The target is a PqqD family protein from Clostridium, possibly a single domain of it: MNEVNVFYITGKKNLIFRKEGECFISFDPLALEFVKINLIGSEILYLISKKYEFSDILQYFVDKYNVDKKTIYGDLVEFLKRYTCLGIIYELLVYLKFPIGVLTDDVQFQK

The starting binder is an antibody Fv: VH: EVQLVESGGGLVQPGGSLRLSCAASGFTVSNHTMSWVRQAPGKGLEWVSLITYRGDIYYADSVKGRFIISRDNSKNTLYLQMNSLRAEDTAVYYCARGYPPLGFLVWGQGTTVTVSS VL: DIQLTQSPSFLSASVGDRVTITCRASQGIDIDLAWYQQKPGKAPKLLIYGSFFLQSGVPSRFSGSGSGTEFKLTISSLQPEDFATYYCQQYERYSPSTFGQGTRLEIK

The site is largely helical, with aromatic residues such as target Y46 and Y60 among charged ones such as E43, K50, D63 and K64. Strand and loop residues, including F24 and Y52, complete it. HC and LC mark the binder's heavy and light chains, each numbered sequentially. All structures and outcomes here are model predictions, not experimental results. Each design is compared with the baseline, the best design so far.

Q: HC Y99, in CDR-H3, lies against target Y52 and Y60 and hydrogen-bonds to D56. LC D32, in CDR-L1, hydrogen-bonds to target Y46 and salt-bridges K50. Does HC Y99E + LC D32Q compromise binding?

A: Yes, predicted binding is severely compromised, and no reliable pose emerges. Plausibly, glutamate repels target D56, while neutral glutamine gives up the salt bridge.

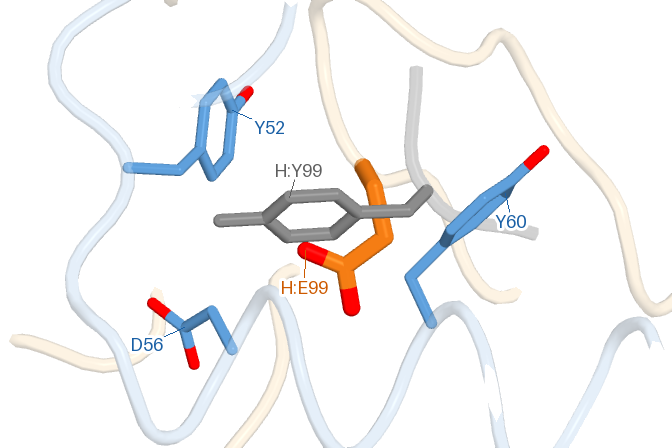
HC Y99E beside target Y52, D56 and Y60, with the old side chain gray, the new one orange and target residues blue. Only one of the repeated predictions is pictured each time, with dashes for its possible hydrogen bonds; the text follows the consensus of the predictions, so the two can differ.

Q: HC L102 rests on target Y60, and LC Y94 grazes target Y52. Would HC L102N + LC Y94V loosen the binder's hold?

A: Yes, the modelled hold is much looser and the placement uncertain. A small polar asparagine probably covers Y60 poorly, though valine may share the blame.

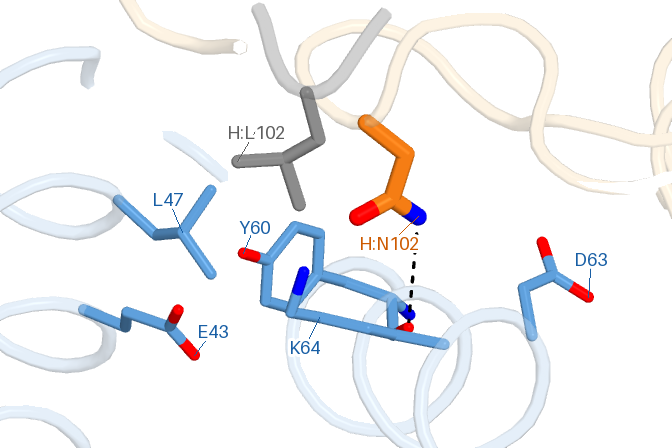
HC L102N with target E43, L47, Y60, D63 and K64.

Q: LC F53, in CDR-L2, nestles among target F24, L39, S42, E43 and Y46. With HC Y99 also leaving its contacts with target Y52, D56 and Y60, does HC Y99R + LC F53R help or hurt?

A: It hurts predicted binding, and the pose is unresolved. Both mutations put a charge where a ring meets largely nonpolar surface, which is likely costly.

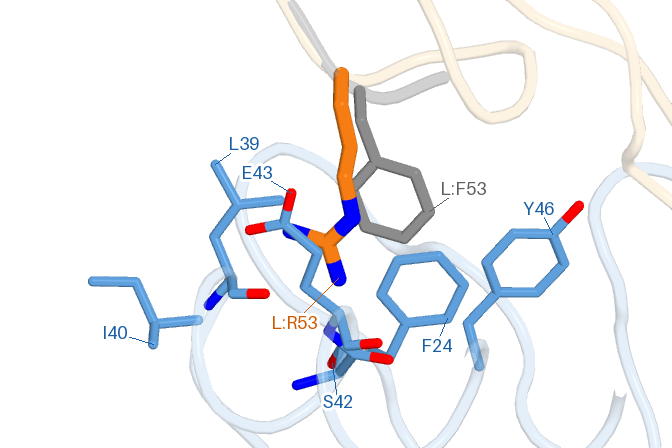
LC F53R, laid onto the baseline pose, with target F24, L39, I40, S42, E43 and Y46.

Q: Framework residue LC Y49 lies against target E43 and K64 and hydrogen-bonds to both. LC Y91 has no persistent target contact. Consider LC Y49K + Y91I. Does it raise, lower or preserve binding?

A: It sharply lowers expected binding, with no dependable pose. Lysine might pair with target E43, but it lacks the ring and could repel K64.

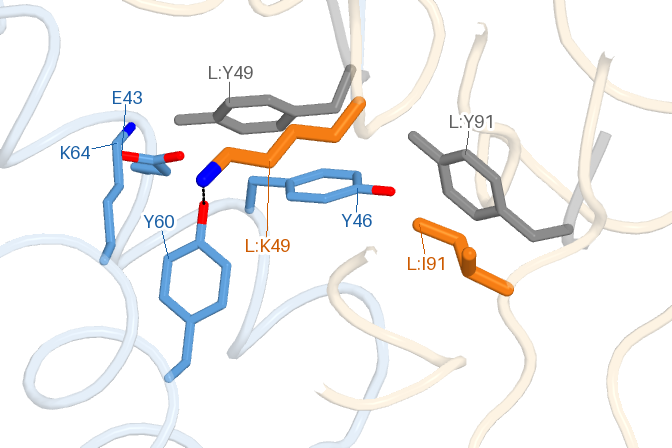
LC Y49K + Y91I with target E43, Y46, Y60 and K64.

Q: Neither LC Y91 nor LC E92, both in CDR-L3, touches the target consistently. Can you tell whether LC Y91V + E92K damages the interface?

A: Yes, predicted binding suffers greatly and the pose becomes unclear. Direct contacts do not explain this; the mutations may disturb the binder's own loops.

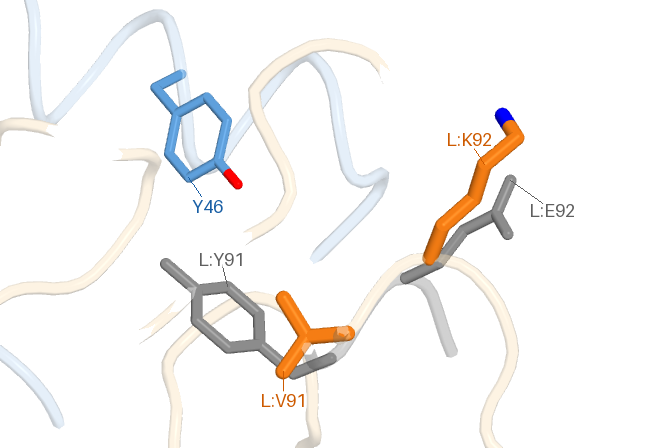
LC Y91V + E92K with target Y46.

Q: HC N31 only brushes target Q59, while LC D30 salt-bridges target K50. Does HC N31M + LC D30E weaken the interaction?

A: No, the computed interaction is essentially unaffected, and the starting design remains the baseline. Glutamate keeps the salt bridge, and methionine hydrogen-bonds to Q59 through its backbone, which may explain the tolerance.

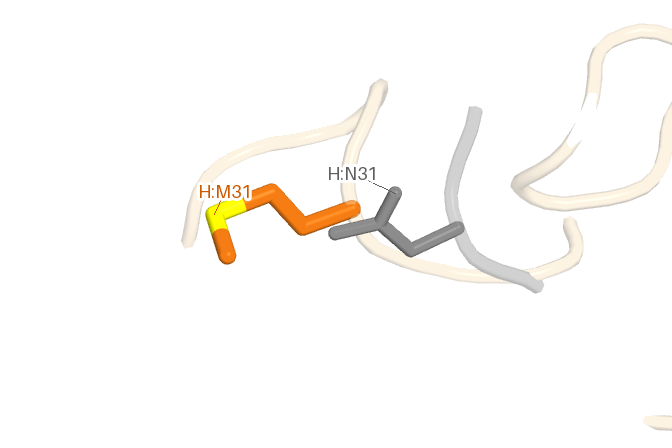
HC N31M, with no target residue near enough to be drawn.

Q: HC L105 leans on target K64, and LC Y94 sits at the edge of target Y52. Tell me if HC L105Y + LC Y94I compromises binding.

A: Yes, predicted binding falls, without a trustworthy pose. Tyrosine may crowd K64, or losing the LC Y94 ring may matter, since both designs replacing it fare poorly.

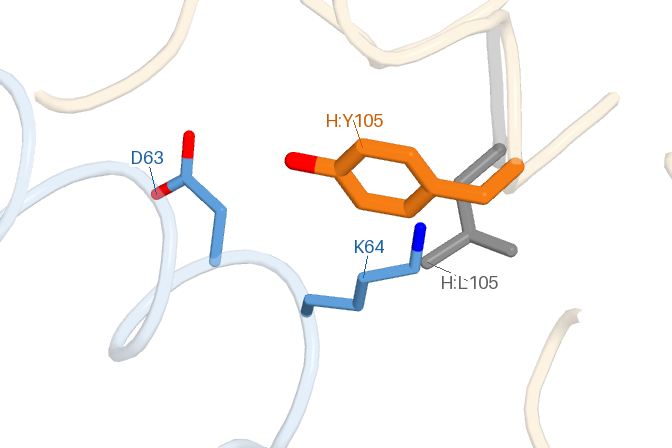
HC L105Y with target D63 and K64.

Q: HC Y53, in CDR-H2, hydrogen-bonds to target D56, and LC F53 occupies the patch between target F24 and Y46. Would HC Y53L + LC F53L compromise the hold?

A: Yes, the expected hold is far weaker, and no pose is convincing. Leucine cannot make the hydrogen bond and probably fills the patch less well than a flat ring.

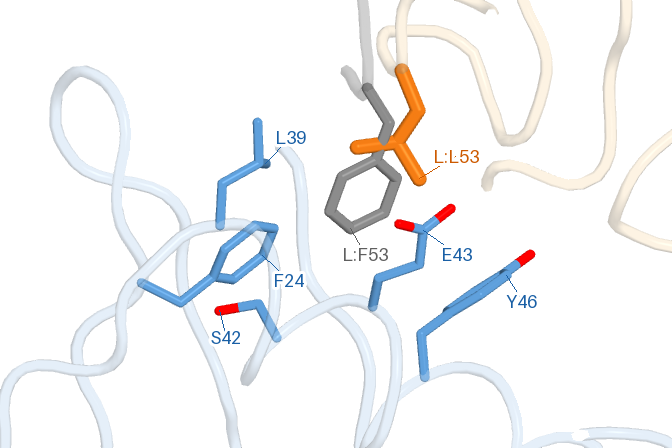
LC F53L with target F24, L39, S42, E43 and Y46.

Q: HC Y99 meets target Y52, D56 and Y60, while LC F53 covers the target F24 patch. Does HC Y99H + LC F53L help or hurt?

A: It hurts in the model, leaving the pose in doubt. Histidine may be too polar beside Y60, though the leucine could account for the loss.

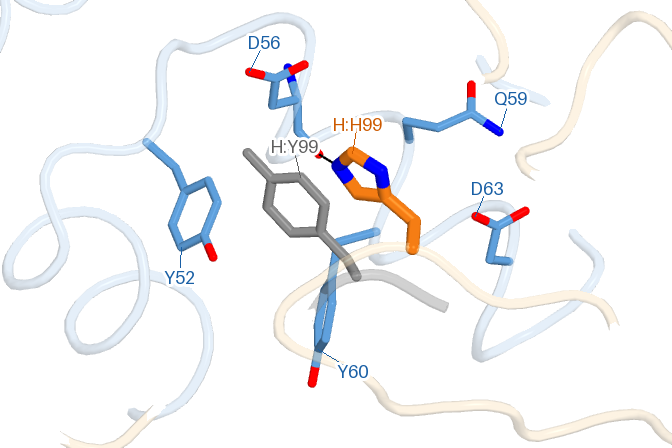
HC Y99H with target Y52, D56, Q59, Y60 and D63.

Q: HC N31 skims target Q59, and LC D32 engages target Y46 and K50. Consider HC N31Y + LC D32R. Does binding rise, fall or hold?

A: Predicted binding falls steeply, and the binder finds no settled position. The likelier culprit is arginine, which sets a positive charge against target K50.

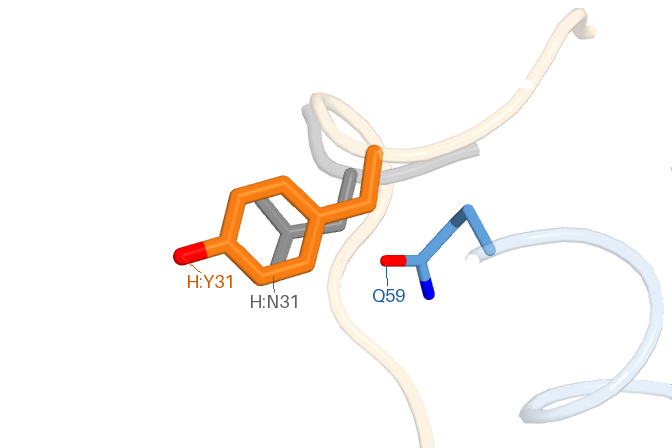
HC N31Y, laid onto the baseline pose, with target Q59.

Q: LC D32 pairs with target K50, and both it and LC F53 touch target Y46. Does LC D32W + F53H damage the interface?

A: Yes, modelled binding suffers badly, with no credible pose. Tryptophan cannot form the salt bridge, and histidine is probably too polar beside target F24 and L39.

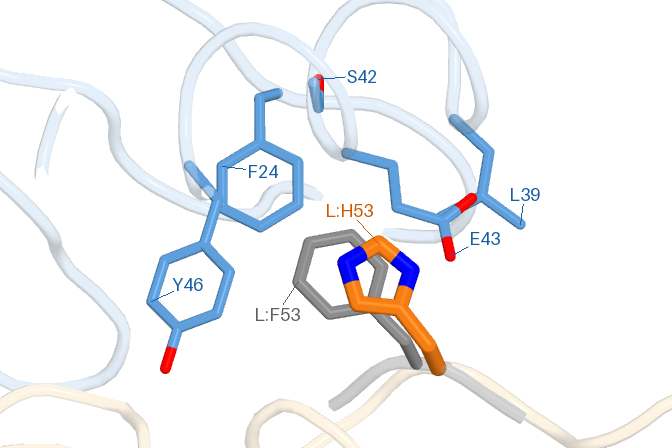
LC F53H, laid onto the baseline pose, with target F24, L39, S42, E43 and Y46.

Q: LC G28, in CDR-L1, and LC S51, in CDR-L2, make no lasting target contact. Does LC G28L + S51N weaken the interaction?

A: No, the predicted interaction tightens, and this design becomes the baseline. Leucine stays clear of the target, and asparagine just reaches target Y46. LC D32 gains a hydrogen bond to target Y52, LC Y49 meets target Y60, and LC F52 replaces LC I31 against Y46. The benefit may therefore come from subtly repositioned loops.

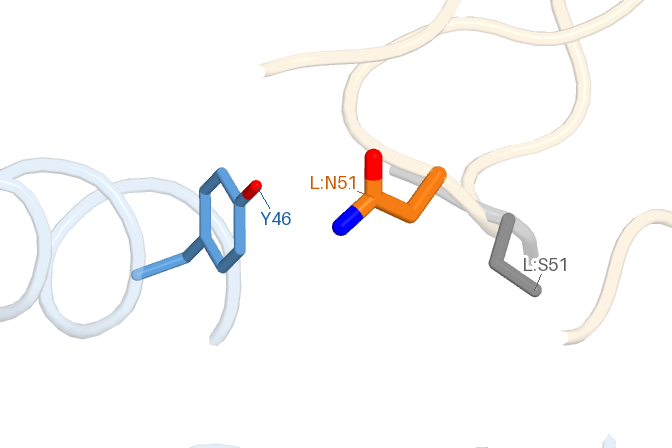
LC S51N with target Y46.

Q: In this baseline, HC H32 rests on target V62 and hydrogen-bonds to D63, while the LC I31 backbone bonds to target K50. Tell me if HC H32N + LC I31E compromises binding.

A: Yes, computed binding drops. Glutamate salt-bridges K50 and bonds to Y46 through its backbone, and HC R97 gains a salt bridge to D63. But asparagine only grazes target Q59 and D63, and nearby HC hydrogen bonds to target Q59 and S55 vanish. These losses apparently outweigh the new charge pairs.

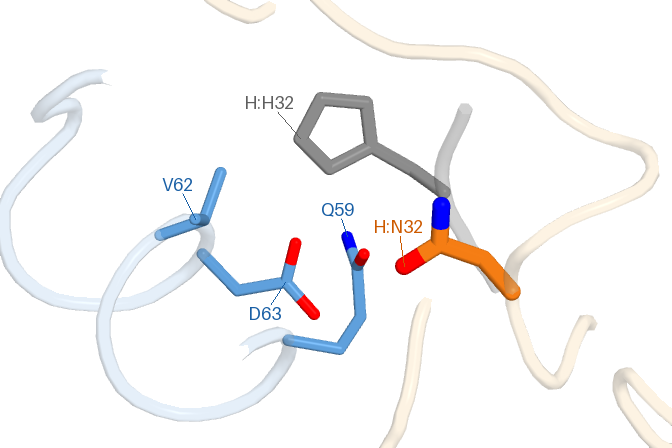
HC H32N with target Q59, V62 and D63.

Q: HC Y99 now touches and hydrogen-bonds to target D56, while HC L102 lies against target Y60, D63 and K64. Would HC Y99F + L102W loosen the hold?

A: Unlikely; the predicted hold is far tighter, making this the baseline. Phenylalanine takes over target Y60, D63 and K64, and tryptophan spreads across Y46, L47 and Y60. Broader nonpolar contact seems to outweigh the hydrogen bonds to D56 lost by HC Y99 and HC Y53, though neither mutation is tested alone.

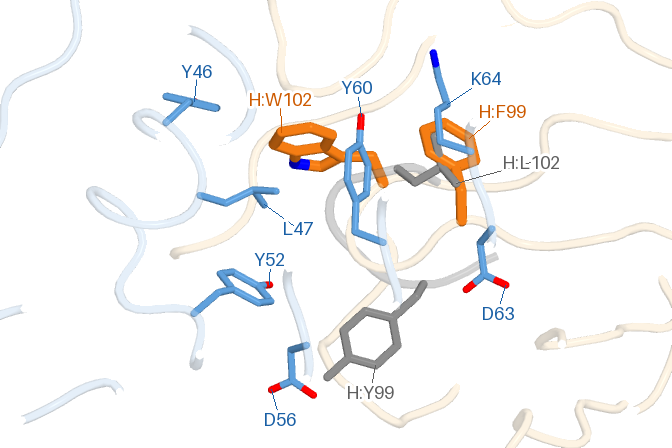
HC Y99F + L102W with target Y46, L47, Y52, D56, Y60, D63 and K64.

Q: The HC N31 backbone bonds to target Q59, and HC W102 spans target Y46, L47 and Y60. Does HC N31S + W102I help or hurt?

A: It hurts predicted binding greatly, despite added hydrogen bonds from HC Y53 to target D56 and LC R93 to the target K51 backbone. Serine keeps the bond to Q59, but isoleucine reaches only Y60, so losing the large ring is the probable cause.

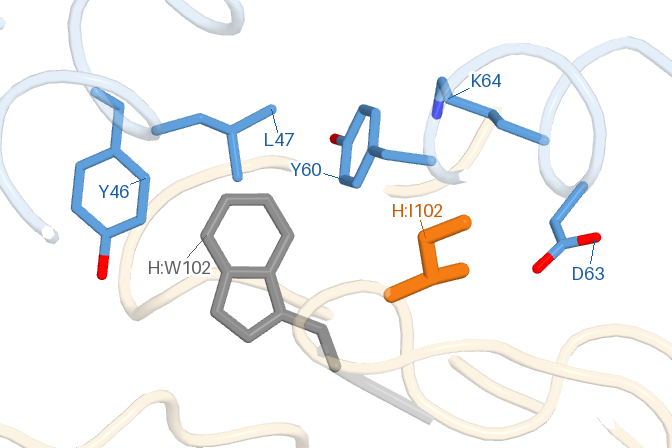
HC W102I with target Y46, L47, Y60, D63 and K64.

The best design carries HC Y99F + L102W and LC G28L + S51N. Its predicted binding is far better than the start's, with moderate confidence in the modelled interface: VH: EVQLVESGGGLVQPGGSLRLSCAASGFTVSNHTMSWVRQAPGKGLEWVSLITYRGDIYYADSVKGRFIISRDNSKNTLYLQMNSLRAEDTAVYYCARGFPPWGFLVWGQGTTVTVSS VL: DIQLTQSPSFLSASVGDRVTITCRASQLIDIDLAWYQQKPGKAPKLLIYGNFFLQSGVPSRFSGSGSGTEFKLTISSLQPEDFATYYCQQYERYSPSTFGQGTRLEIK

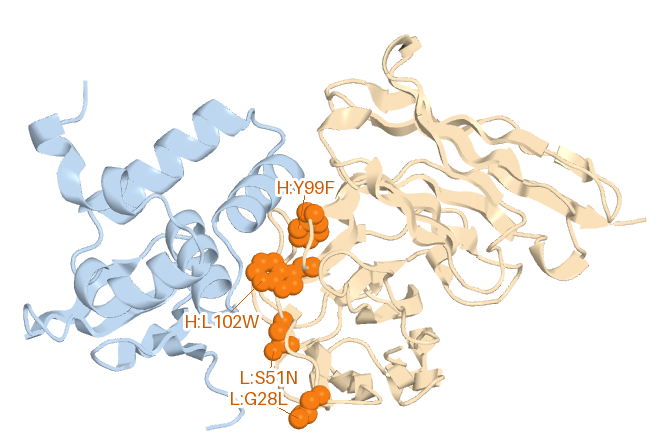
The final complex, with the target pale blue, the binder pale orange and side chains that differ from the start as orange spheres.

For this target, the predictions favor large, nonpolar rings over the helical surface: tryptophan at HC 102 across target Y46, L47 and Y60, phenylalanine at HC 99 beside Y60, and phenylalanine at LC 53 between target F24 and Y46. Around them, they favor aspartate at LC 32 facing target K50, tyrosine at LC 49 between target E43 and K64, and histidine at HC 32 against target D63. Leucine at LC 28 and asparagine at LC 51 help as a pair, perhaps indirectly.

The predictions argue against shrinking those rings, swapping them for charged or polar side chains, removing the charge at LC 32, or replacing LC Y91 and Y94 with branched aliphatic residues. Because every mutation comes paired, these single-position preferences remain inferences.